# Fitting a helical minibinder to a PadR family regulator

The binder covers a mostly helical surface of a PadR family transcriptional regulator from Morganellaceae. Hydrophobic side chains line much of this surface, with charged residues among them and loops along one side. All structures and effects on binding here are a computer model's best guesses, and none has been measured.

Target sequence: MANEQQLEPCLCNGKSVSRMFNPKQLRIYILHLLTGGINYGYELIKKIAEETAGFYCPSPGVIYPTLTLLEELGFISAGKDNGKGRKCYVITPEGRCFLLLKAEILAEVQLKLKYAQELKAGNQFANEIECAVDKFKSLLRHQIVIQQLTKEETTRVVEIINRAVERIEQVNAVLVAEGKSNG

Starting binder: GEYEAVELMYEALEALYNAVMAEVRARMGPGDEELQNLYDYLEFFFENNLAMYEDEMEAIEAAQ

A model of the two together, with the target as the first chain:
């Protein structure tokens, strides 16, 4: 009965909150969004990315199994008005009851959303950083998933990481050389 | 399989995260508020990108 560690953040250690959602928080937040007029998985993906200021963009591979779980638990049901096989989800009375029971968890998520918005607003290079990392992730996925990573490709992954570090050093050197010293 | 591919992407991004944060930390001085703001942004950004891979790995596991 080792009851696995509590997944609650420990604020007394001074460690910042590490992630937007653990699995319970994501389920709760999805239920919350479904109360607000969102009915489709693709809408949930878009809204979550928007509300987290781009810090957390769930893949379909995470969202749709989560919706299946919520449906199996009886917290949501598939609607019938999807036209062409696209499921339309509606929160059930059981789901609303569960959401109310978990109000503290929802409040924690909403505080993290506010923190995310403040962090992005405070960084004028947020879009450039996001674009660069998205490109890194896309190249990495191409090498690992599409081209079947070999031992030689593992070496290339290490080289890519090293170049990213060098580029960050170059940005800092340019900022210093341009007289960015604040006076 | 698919789990191992995502795990490799996680490890590569984690290596990038560690390298980036070490570089920023090495440049931070007392009272450098701009660099502290950048550090805080990068930490939250990378932690959540890693969390997305963790969630994907858990979803793959749950489907078995």
């Amino acid at each position: 009965m080792a009851n696995e560690q509590q997944l609650e953040p420990c604020l007394c250690n001074g460690k910042s909150v590490s992630r937007m959602f653990n699995p319970k928080q994501l389920r709760i937040y999805i239920l919350h969004l479904l109360t607000g007029g969102i009915n489709y998985g693709y809408e949930l993906i878009k809204k979550i990315a928007e509300e987290t200021a781009g810090f957390y963009c769930p893949s379909p591979g995470v969202i749709y199994p989560t919706l299946t779980l919520l449906e199996e638990l009886g917290f949501i049901s598939a609607g019938k008005d999807n036209g062409k096989g696209r499921k339309c989800y509606v929160i059930t009375p059981e789901g609303r009851c569960f959401l109310l029971l978990k109000a503290e968890i929802l409040a924690e998520v909403q505080l993290k959303l506010k923190y995310a918005q403040e962090l992005k607003a405070g960084n004028q290079f947020a879009n450039e950083i996001e674009c660069a990392v998205d490109k890194f992730k896309s190249l990495l996925r191409h090498q690992i998933v599409i081209q079947q990573l070999t031992k030689e490709e593992t070496t290339r992954v290490v080289e890519i990481i090293n170049r990213a570090v060098e580029r960050i050093e170059q940005v800092n050197a340019v900022l210093v050389a341009e007289g960015k010293s604040n006076g | 399989g698919e789990y191992e591919a995502v795990e490799l992407m996680y490890e590569a991004l984690e290596a990038l995260y560690n390298a980036v944060m070490a570089e920023v930390r090495a440049r931070m001085g007392p009272g450098d508020e701009e660099l502290q703001n950048l550090y805080d942004y990068l930490e939250f950004f990378f932690e959540n990108n890693l969390a997305m891979y963790e969630d994907e790995m858990e979803a793959i596991e749950a489907a078995q």

The binder has 64 residues and meets the target with two helices. Its first helix lies along target Phe136, Leu140, Ile144 and Val165, while its second runs from around Leu119 and Ile129 to the loops carrying Arg19 and Phe55. Each round makes one or two substitutions in the parent sequence, meaning the best design so far.

## Round 1

The variant with tryptophan in place of Asn49 and tyrosine in place of Glu54 is predicted to bind far less avidly than the parent sequence. Both positions are on the second helix, where Asn49 hydrogen-bonds to target Lys137 and Glu54 forms a salt bridge with target Arg19. The variant cannot be placed reliably on the target. Trading these polar partners for bulky rings probably causes the trouble, though neither substitution is tested alone.

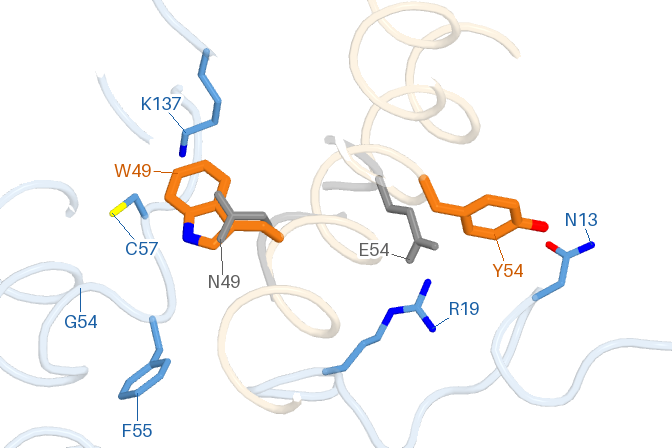
Tryptophan in place of Asn49 and tyrosine in place of Glu54, with old side chains gray, new ones orange and target residues, including Arg19 and Lys137, blue. Throughout, dashed lines are the polar contacts of just the one model drawn; the text follows the consensus of the predictions, so the two can differ.

## Round 2

Putting glutamine in place of Glu34 leaves the predicted grip essentially unchanged. This second-helix glutamate only grazes target Lys180, and glutamine finds no lasting partner, so the charge seems to contribute little. The parent sequence stays.

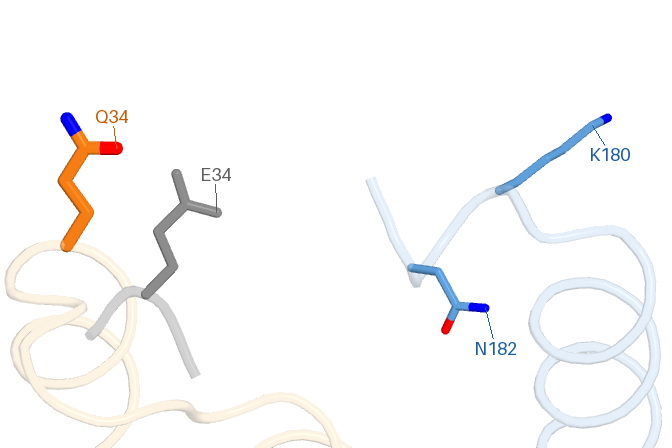
Glutamine in place of Glu34, with target Lys180 and Asn182.

## Round 3

With leucine in place of Ala5 and glycine in place of Ala51, the target is expected to be bound about as well as by the parent sequence. On the first helix, Ala5 just reaches target Ile144, whereas leucine packs against both Ile144 and Val145. On the second, glycine keeps the backbone hydrogen bond to target Arg19 but loses alanine's packing there. The effects may cancel, or both may be small. Neither substitution is kept.

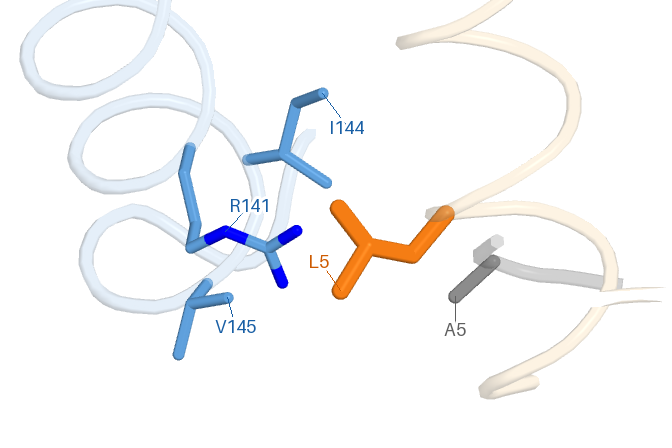
Leucine in place of Ala5, with target Arg141, Ile144 and Val145.

## Round 4

The variant with asparagine in place of Tyr41 and arginine in place of Tyr53 is predicted to bind much less avidly than the parent sequence. Tyr41 sits among target Phe55, Leu119, Lys120, Asn123, Ala126 and Ile129 and hydrogen-bonds to Glu130, while Tyr53 merely brushes target Lys137. No dependable binding arrangement emerges for the variant. Asparagine is probably too small and polar to fill the Tyr41 site, although a positive arginine near the lysine could also hurt.

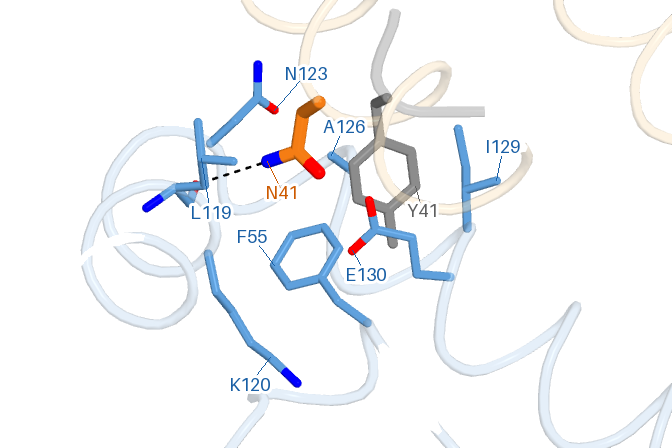
Asparagine in place of Tyr41, with target Phe55, Leu119, Ile129 and Glu130.

## Round 5

Introducing proline in place of Ala19 and methionine in place of Glu56 greatly loosens the predicted grip. Binder Ala19 rests against target Val165, but proline only skims Asn162, and nearby binder Leu16 loses target Phe136. Position 56 makes faint contact with target Ser59 before and after. Proline lacks the backbone hydrogen that a helix needs, so distortion of the first helix is a plausible, though unisolated, cause.

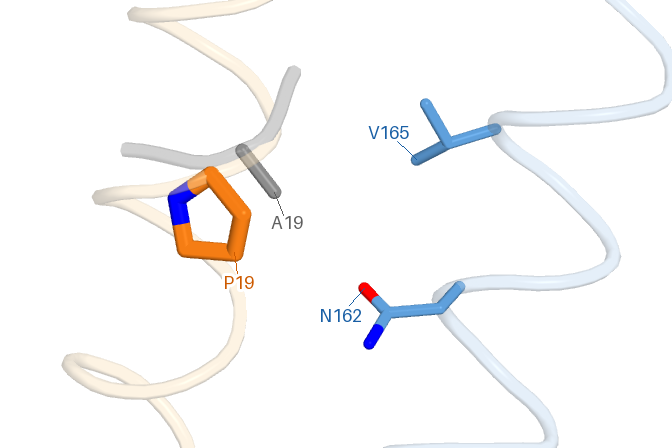
Proline in place of Ala19, with target Asn162 and Val165.

## Round 6

With leucine in place of Glu43 and arginine in place of Phe44, the target is expected to be bound far worse than by the parent sequence. Glu43 hardly reaches target Ser16, but Phe44 nestles among target Met20, Phe55, Tyr115, Ala116 and Leu119. The variant's position on the target becomes uncertain. Of the two substitutions, putting a charge into that hydrophobic pocket looks the more damaging.

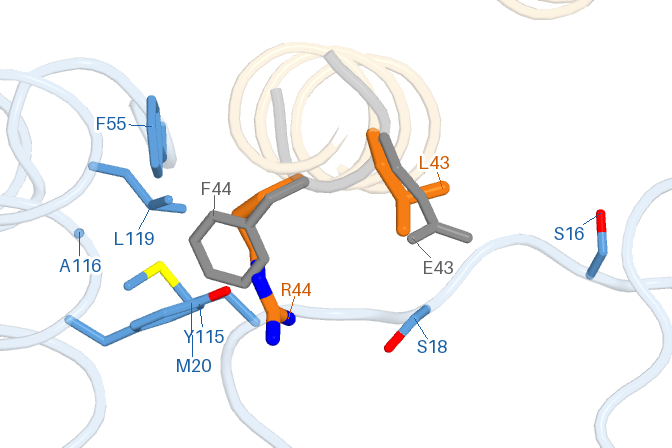
Leucine in place of Glu43 and arginine in place of Phe44, with target Ser16, Met20, Phe55, Tyr115 and Leu119.

## Round 7

The variant with lysine in place of Glu34 and phenylalanine in place of Tyr53 is predicted to bind less avidly than the parent sequence. Lysine, like glutamine earlier, finds no steady partner, while phenylalanine packs more fully against target Lys137 than tyrosine does. These contacts do not explain the decline.

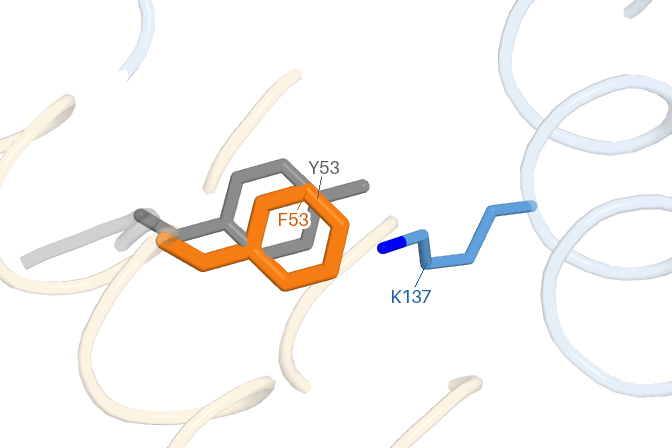
Phenylalanine in place of Tyr53, with target Lys137.

## Round 8

Putting methionine in place of Leu38 makes no real difference to the predicted grip. This second-helix leucine lightly touches target Asn123 and Ile129, and the longer methionine packs against both and against Phe125. The added contact brings no evident benefit, and the parent sequence stays.

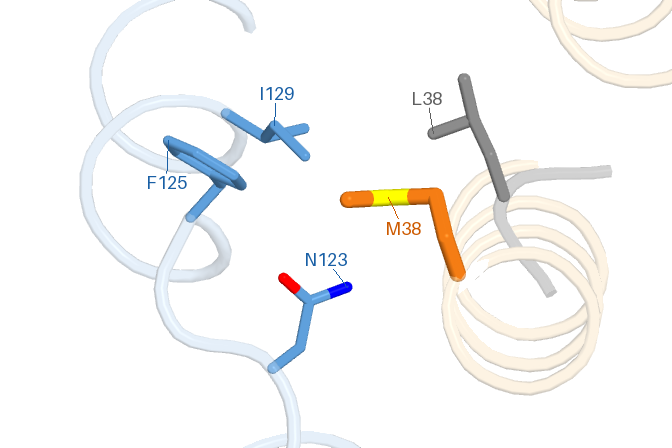
Methionine in place of Leu38, with target Asn123, Phe125 and Ile129.

## Round 9

With tyrosine in place of Phe44 and asparagine in place of Asp55, the target is predicted to be bound worse than by the parent sequence. Tyrosine keeps the phenylalanine's pocket contacts. Binder Asp55 forms a salt bridge with target Arg19, hydrogen-bonds to Tyr56 and packs against Val62, whereas neutral asparagine only grazes the last two. The lost charge is the more visible explanation, but a hydroxyl in the hydrophobic pocket may also carry a cost.

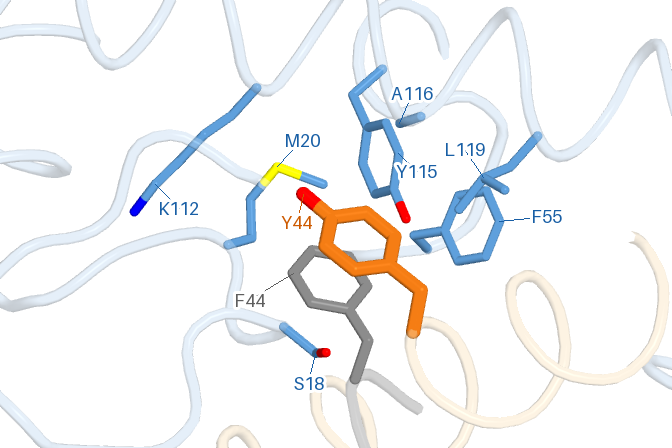
Tyrosine in place of Phe44, with target Met20, Phe55, Tyr115 and Leu119.

## Round 10

The variant with tryptophan in place of Phe45 is expected to bind less avidly than the parent sequence. Phe45 lies against target Phe55, Ile129, Glu130 and Val133. Tryptophan adds a hydrogen bond to Glu130 but loses Ile129, and on the first helix, binder Ala12 and Leu13 lose target Leu140 and Phe136, respectively. The larger ring may keep the helices from seating properly.

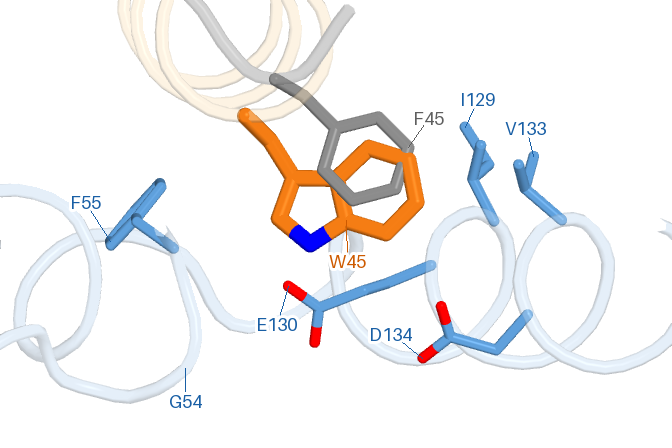
Tryptophan in place of Phe45, with target Phe55, Ile129, Glu130 and Val133.

## Round 11

Introducing tyrosine in place of Asp40 leaves the modelled grip much as it is. The aspartate sits at the margin of the interface, skimming target Tyr115 and Leu119. Tyrosine skims these and target Leu7, apparently burying too little of its ring to matter. It is not kept.

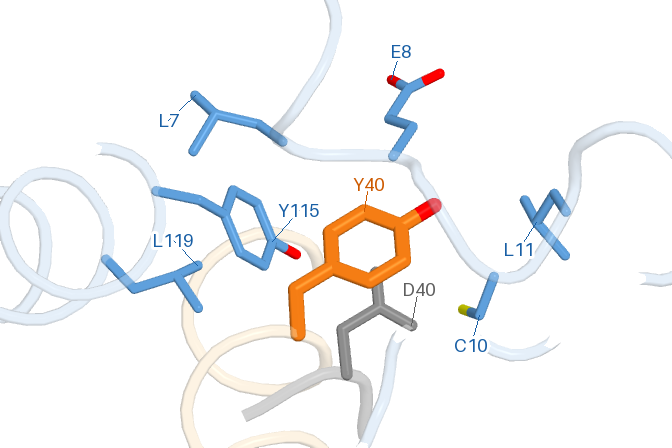
Tyrosine in place of Asp40, with target Leu7, Tyr115 and Leu119.

## Round 12

With tryptophan in place of Ala51, the target is predicted to be bound worse than by the parent sequence. Tryptophan spreads across target Val17, Ser18 and Arg19, but the backbone hydrogen bond to Arg19 disappears, and binder Asn48 stops packing against target Arg19 and Phe55. Since glycine preserves that bond, a small residue seems to let this loop approach more closely.

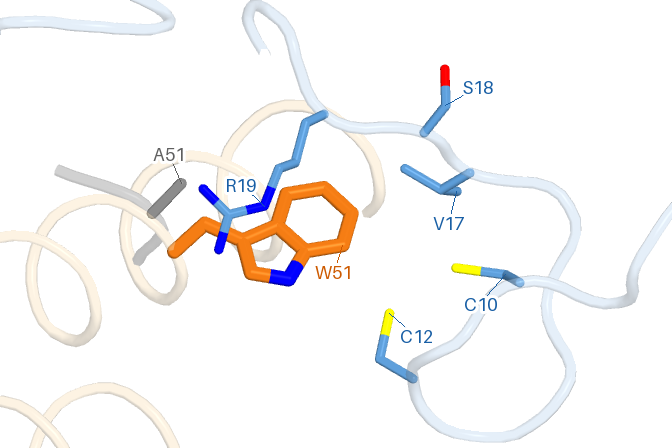
Tryptophan in place of Ala51, with target Val17, Ser18 and Arg19.

## Round 13

The variant with glutamate in place of Met52 is predicted to bind more avidly than the parent sequence. On the second helix, methionine packs against target Tyr56 and Cys57. Glutamate keeps that packing and adds a hydrogen bond to the Cys57 backbone and a salt bridge with target Lys137. Binder Asn49 also gains a hydrogen bond to the backbone of target Phe55. The carboxylate appears to satisfy polar groups that methionine cannot, and this variant becomes the parent sequence.

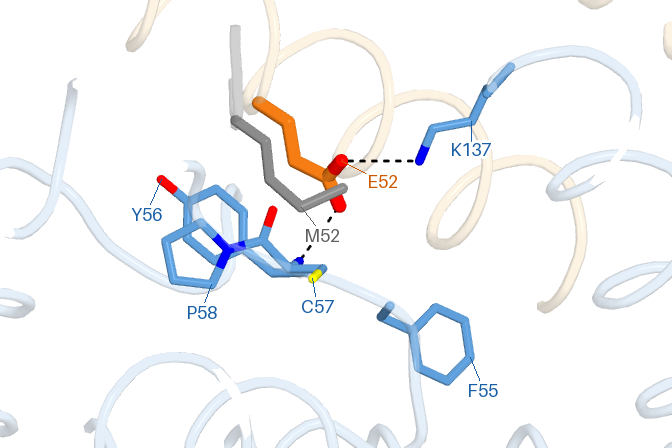
Glutamate in place of Met52, with target Tyr56, Cys57 and Lys137.

## Round 14

Introducing glutamate in place of Ala19 and leucine in place of Phe45 greatly improves the predicted grip. The binder shifts on the target. Its position 19 moves from target Val165 and Glu169 to Val158, and Leu45 retains only target Phe55 from the phenylalanine's contacts. Along the first helix, binder Leu16 gains target Thr154 and Val157, and binder Arg27 gains Val165.

A smaller residue at position 45 may let the binder settle, which would fit the tryptophan result, while glutamate may steer the first helix away from the like-charged Glu169. Their contributions cannot be separated, and both join Glu52 in the parent sequence.

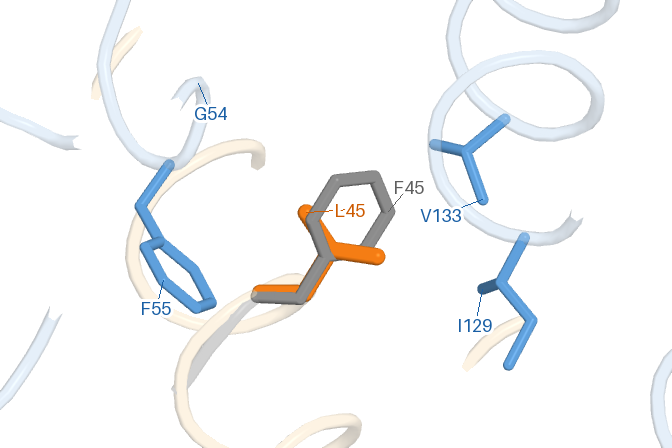
Leucine in place of Phe45, with target Phe55, Ile129 and Val133 and the old binder laid onto the new pose.

## Round 15

With alanine in place of Phe44 and methionine in place of Asn48, the target is expected to be bound far worse than by the parent sequence. Alanine leaves most of the hydrophobic pocket empty, and methionine cannot make asparagine's hydrogen bonds to the backbone of target Ser18 and Met20. Each touches only target Phe55, and binder Glu52 loses its packing against target Tyr56 and Cys57. Either substitution could account for much of the drop.

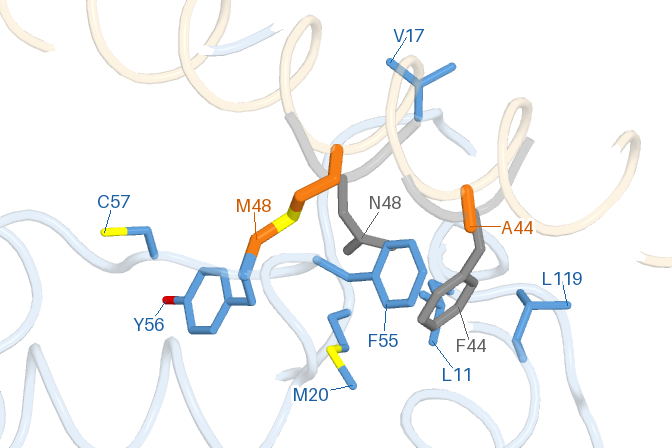
Alanine in place of Phe44 and methionine in place of Asn48, with target Met20, Phe55 and Leu119.

## Round 16

The variant with glutamine in place of Glu43 and tyrosine in place of Glu52 is predicted to bind far less avidly than the parent sequence. Position 43 has no steady partner in either form. Tyrosine lies against target Pro58 and Ser59, giving up glutamate's packing and its bonds to Cys57 and Lys137. Binder Phe44 and Asn48 also lose target Ser18. Position 52 is the likelier cause, consistent with round 13.

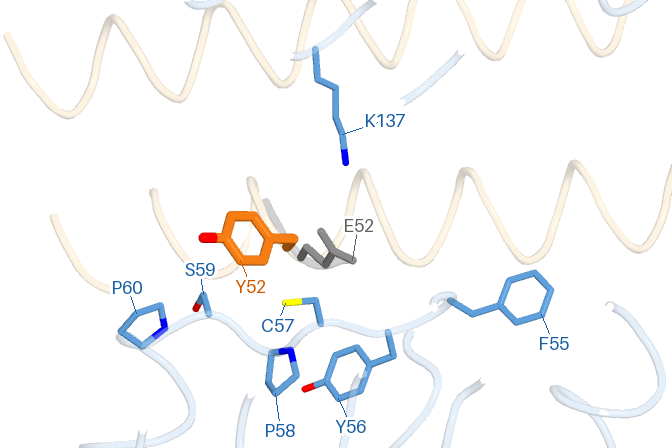
Tyrosine in place of Glu52, with target Cys57, Pro58, Ser59 and Lys137.

## Round 17

Putting aspartate in place of Ala51 sharply loosens the predicted grip. Aspartate packs against target Arg19, as alanine does, and hydrogen-bonds to its backbone, but forms no salt bridge. The binder shifts, its Leu16 and Glu19 lose target Thr154, Val157 and Val158, and its Glu23 comes close to the like-charged target Glu169. As with tryptophan, outgrowing alanine here seems to disturb the fit.

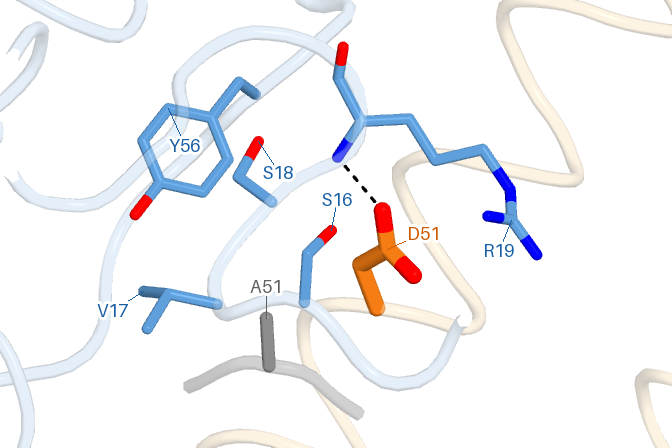
Aspartate in place of Ala51, with target Ser18, Arg19 and Tyr56.

## What this target wants from a binder

The best design comes from round 14 and carries Glu19, Leu45 and Glu52. It is predicted to bind far better than the starting design, with a confidently modelled interface.

Final binder: GEYEAVELMYEALEALYNEVMAEVRARMGPGDEELQNLYDYLEFLFENNLAEYEDEMEAIEAAQ

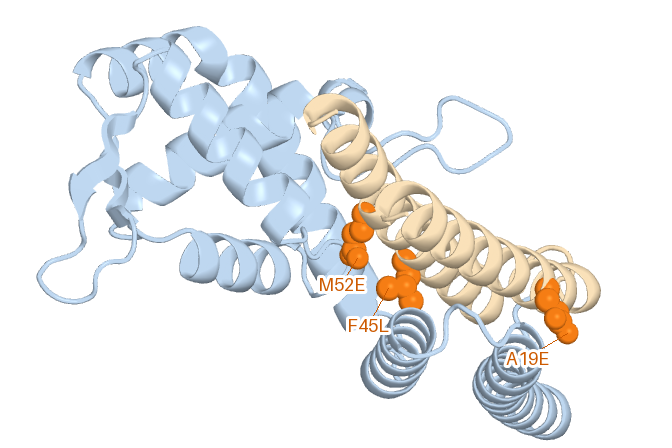
The final complex, with the target pale blue, the binder pale orange and the side chains that differ from the start as orange spheres.

The predictions favor aromatic anchors on the second helix, with binder Tyr41 against target Leu119, Ala126 and Ile129, and binder Phe44 in the pocket around target Met20, Phe55 and Tyr115. On the first helix, hydrophobic Met9, Leu13, Leu16 and Val20 cover the target from Phe136 and Leu140 to Val158 and Ile161. Leucine at binder position 45 is favored together with glutamate at 19.

Toward the target's loops, the predictions favor precise polar partners. Binder Asn48 and Asn49 bond to the target backbone, Glu52 links target Cys57 and Lys137, and Glu54 and Asp55 pair with target Arg19. Glu52 is the only gain traced to a single substitution, and support for the anchors and the other polar positions comes from contacts and paired substitutions.

The predictions disfavor tryptophan at binder position 45 and bulk or negative charge at 51, where alanine fits. Paired substitutions also argue against proline in the first helix, shrinking or charging the aromatic anchors, and removing the polar partners. Extra contact at positions 5, 38 and 40 brings no clear predicted gain, so a side chain's worth seems to depend on how it lets both helices sit.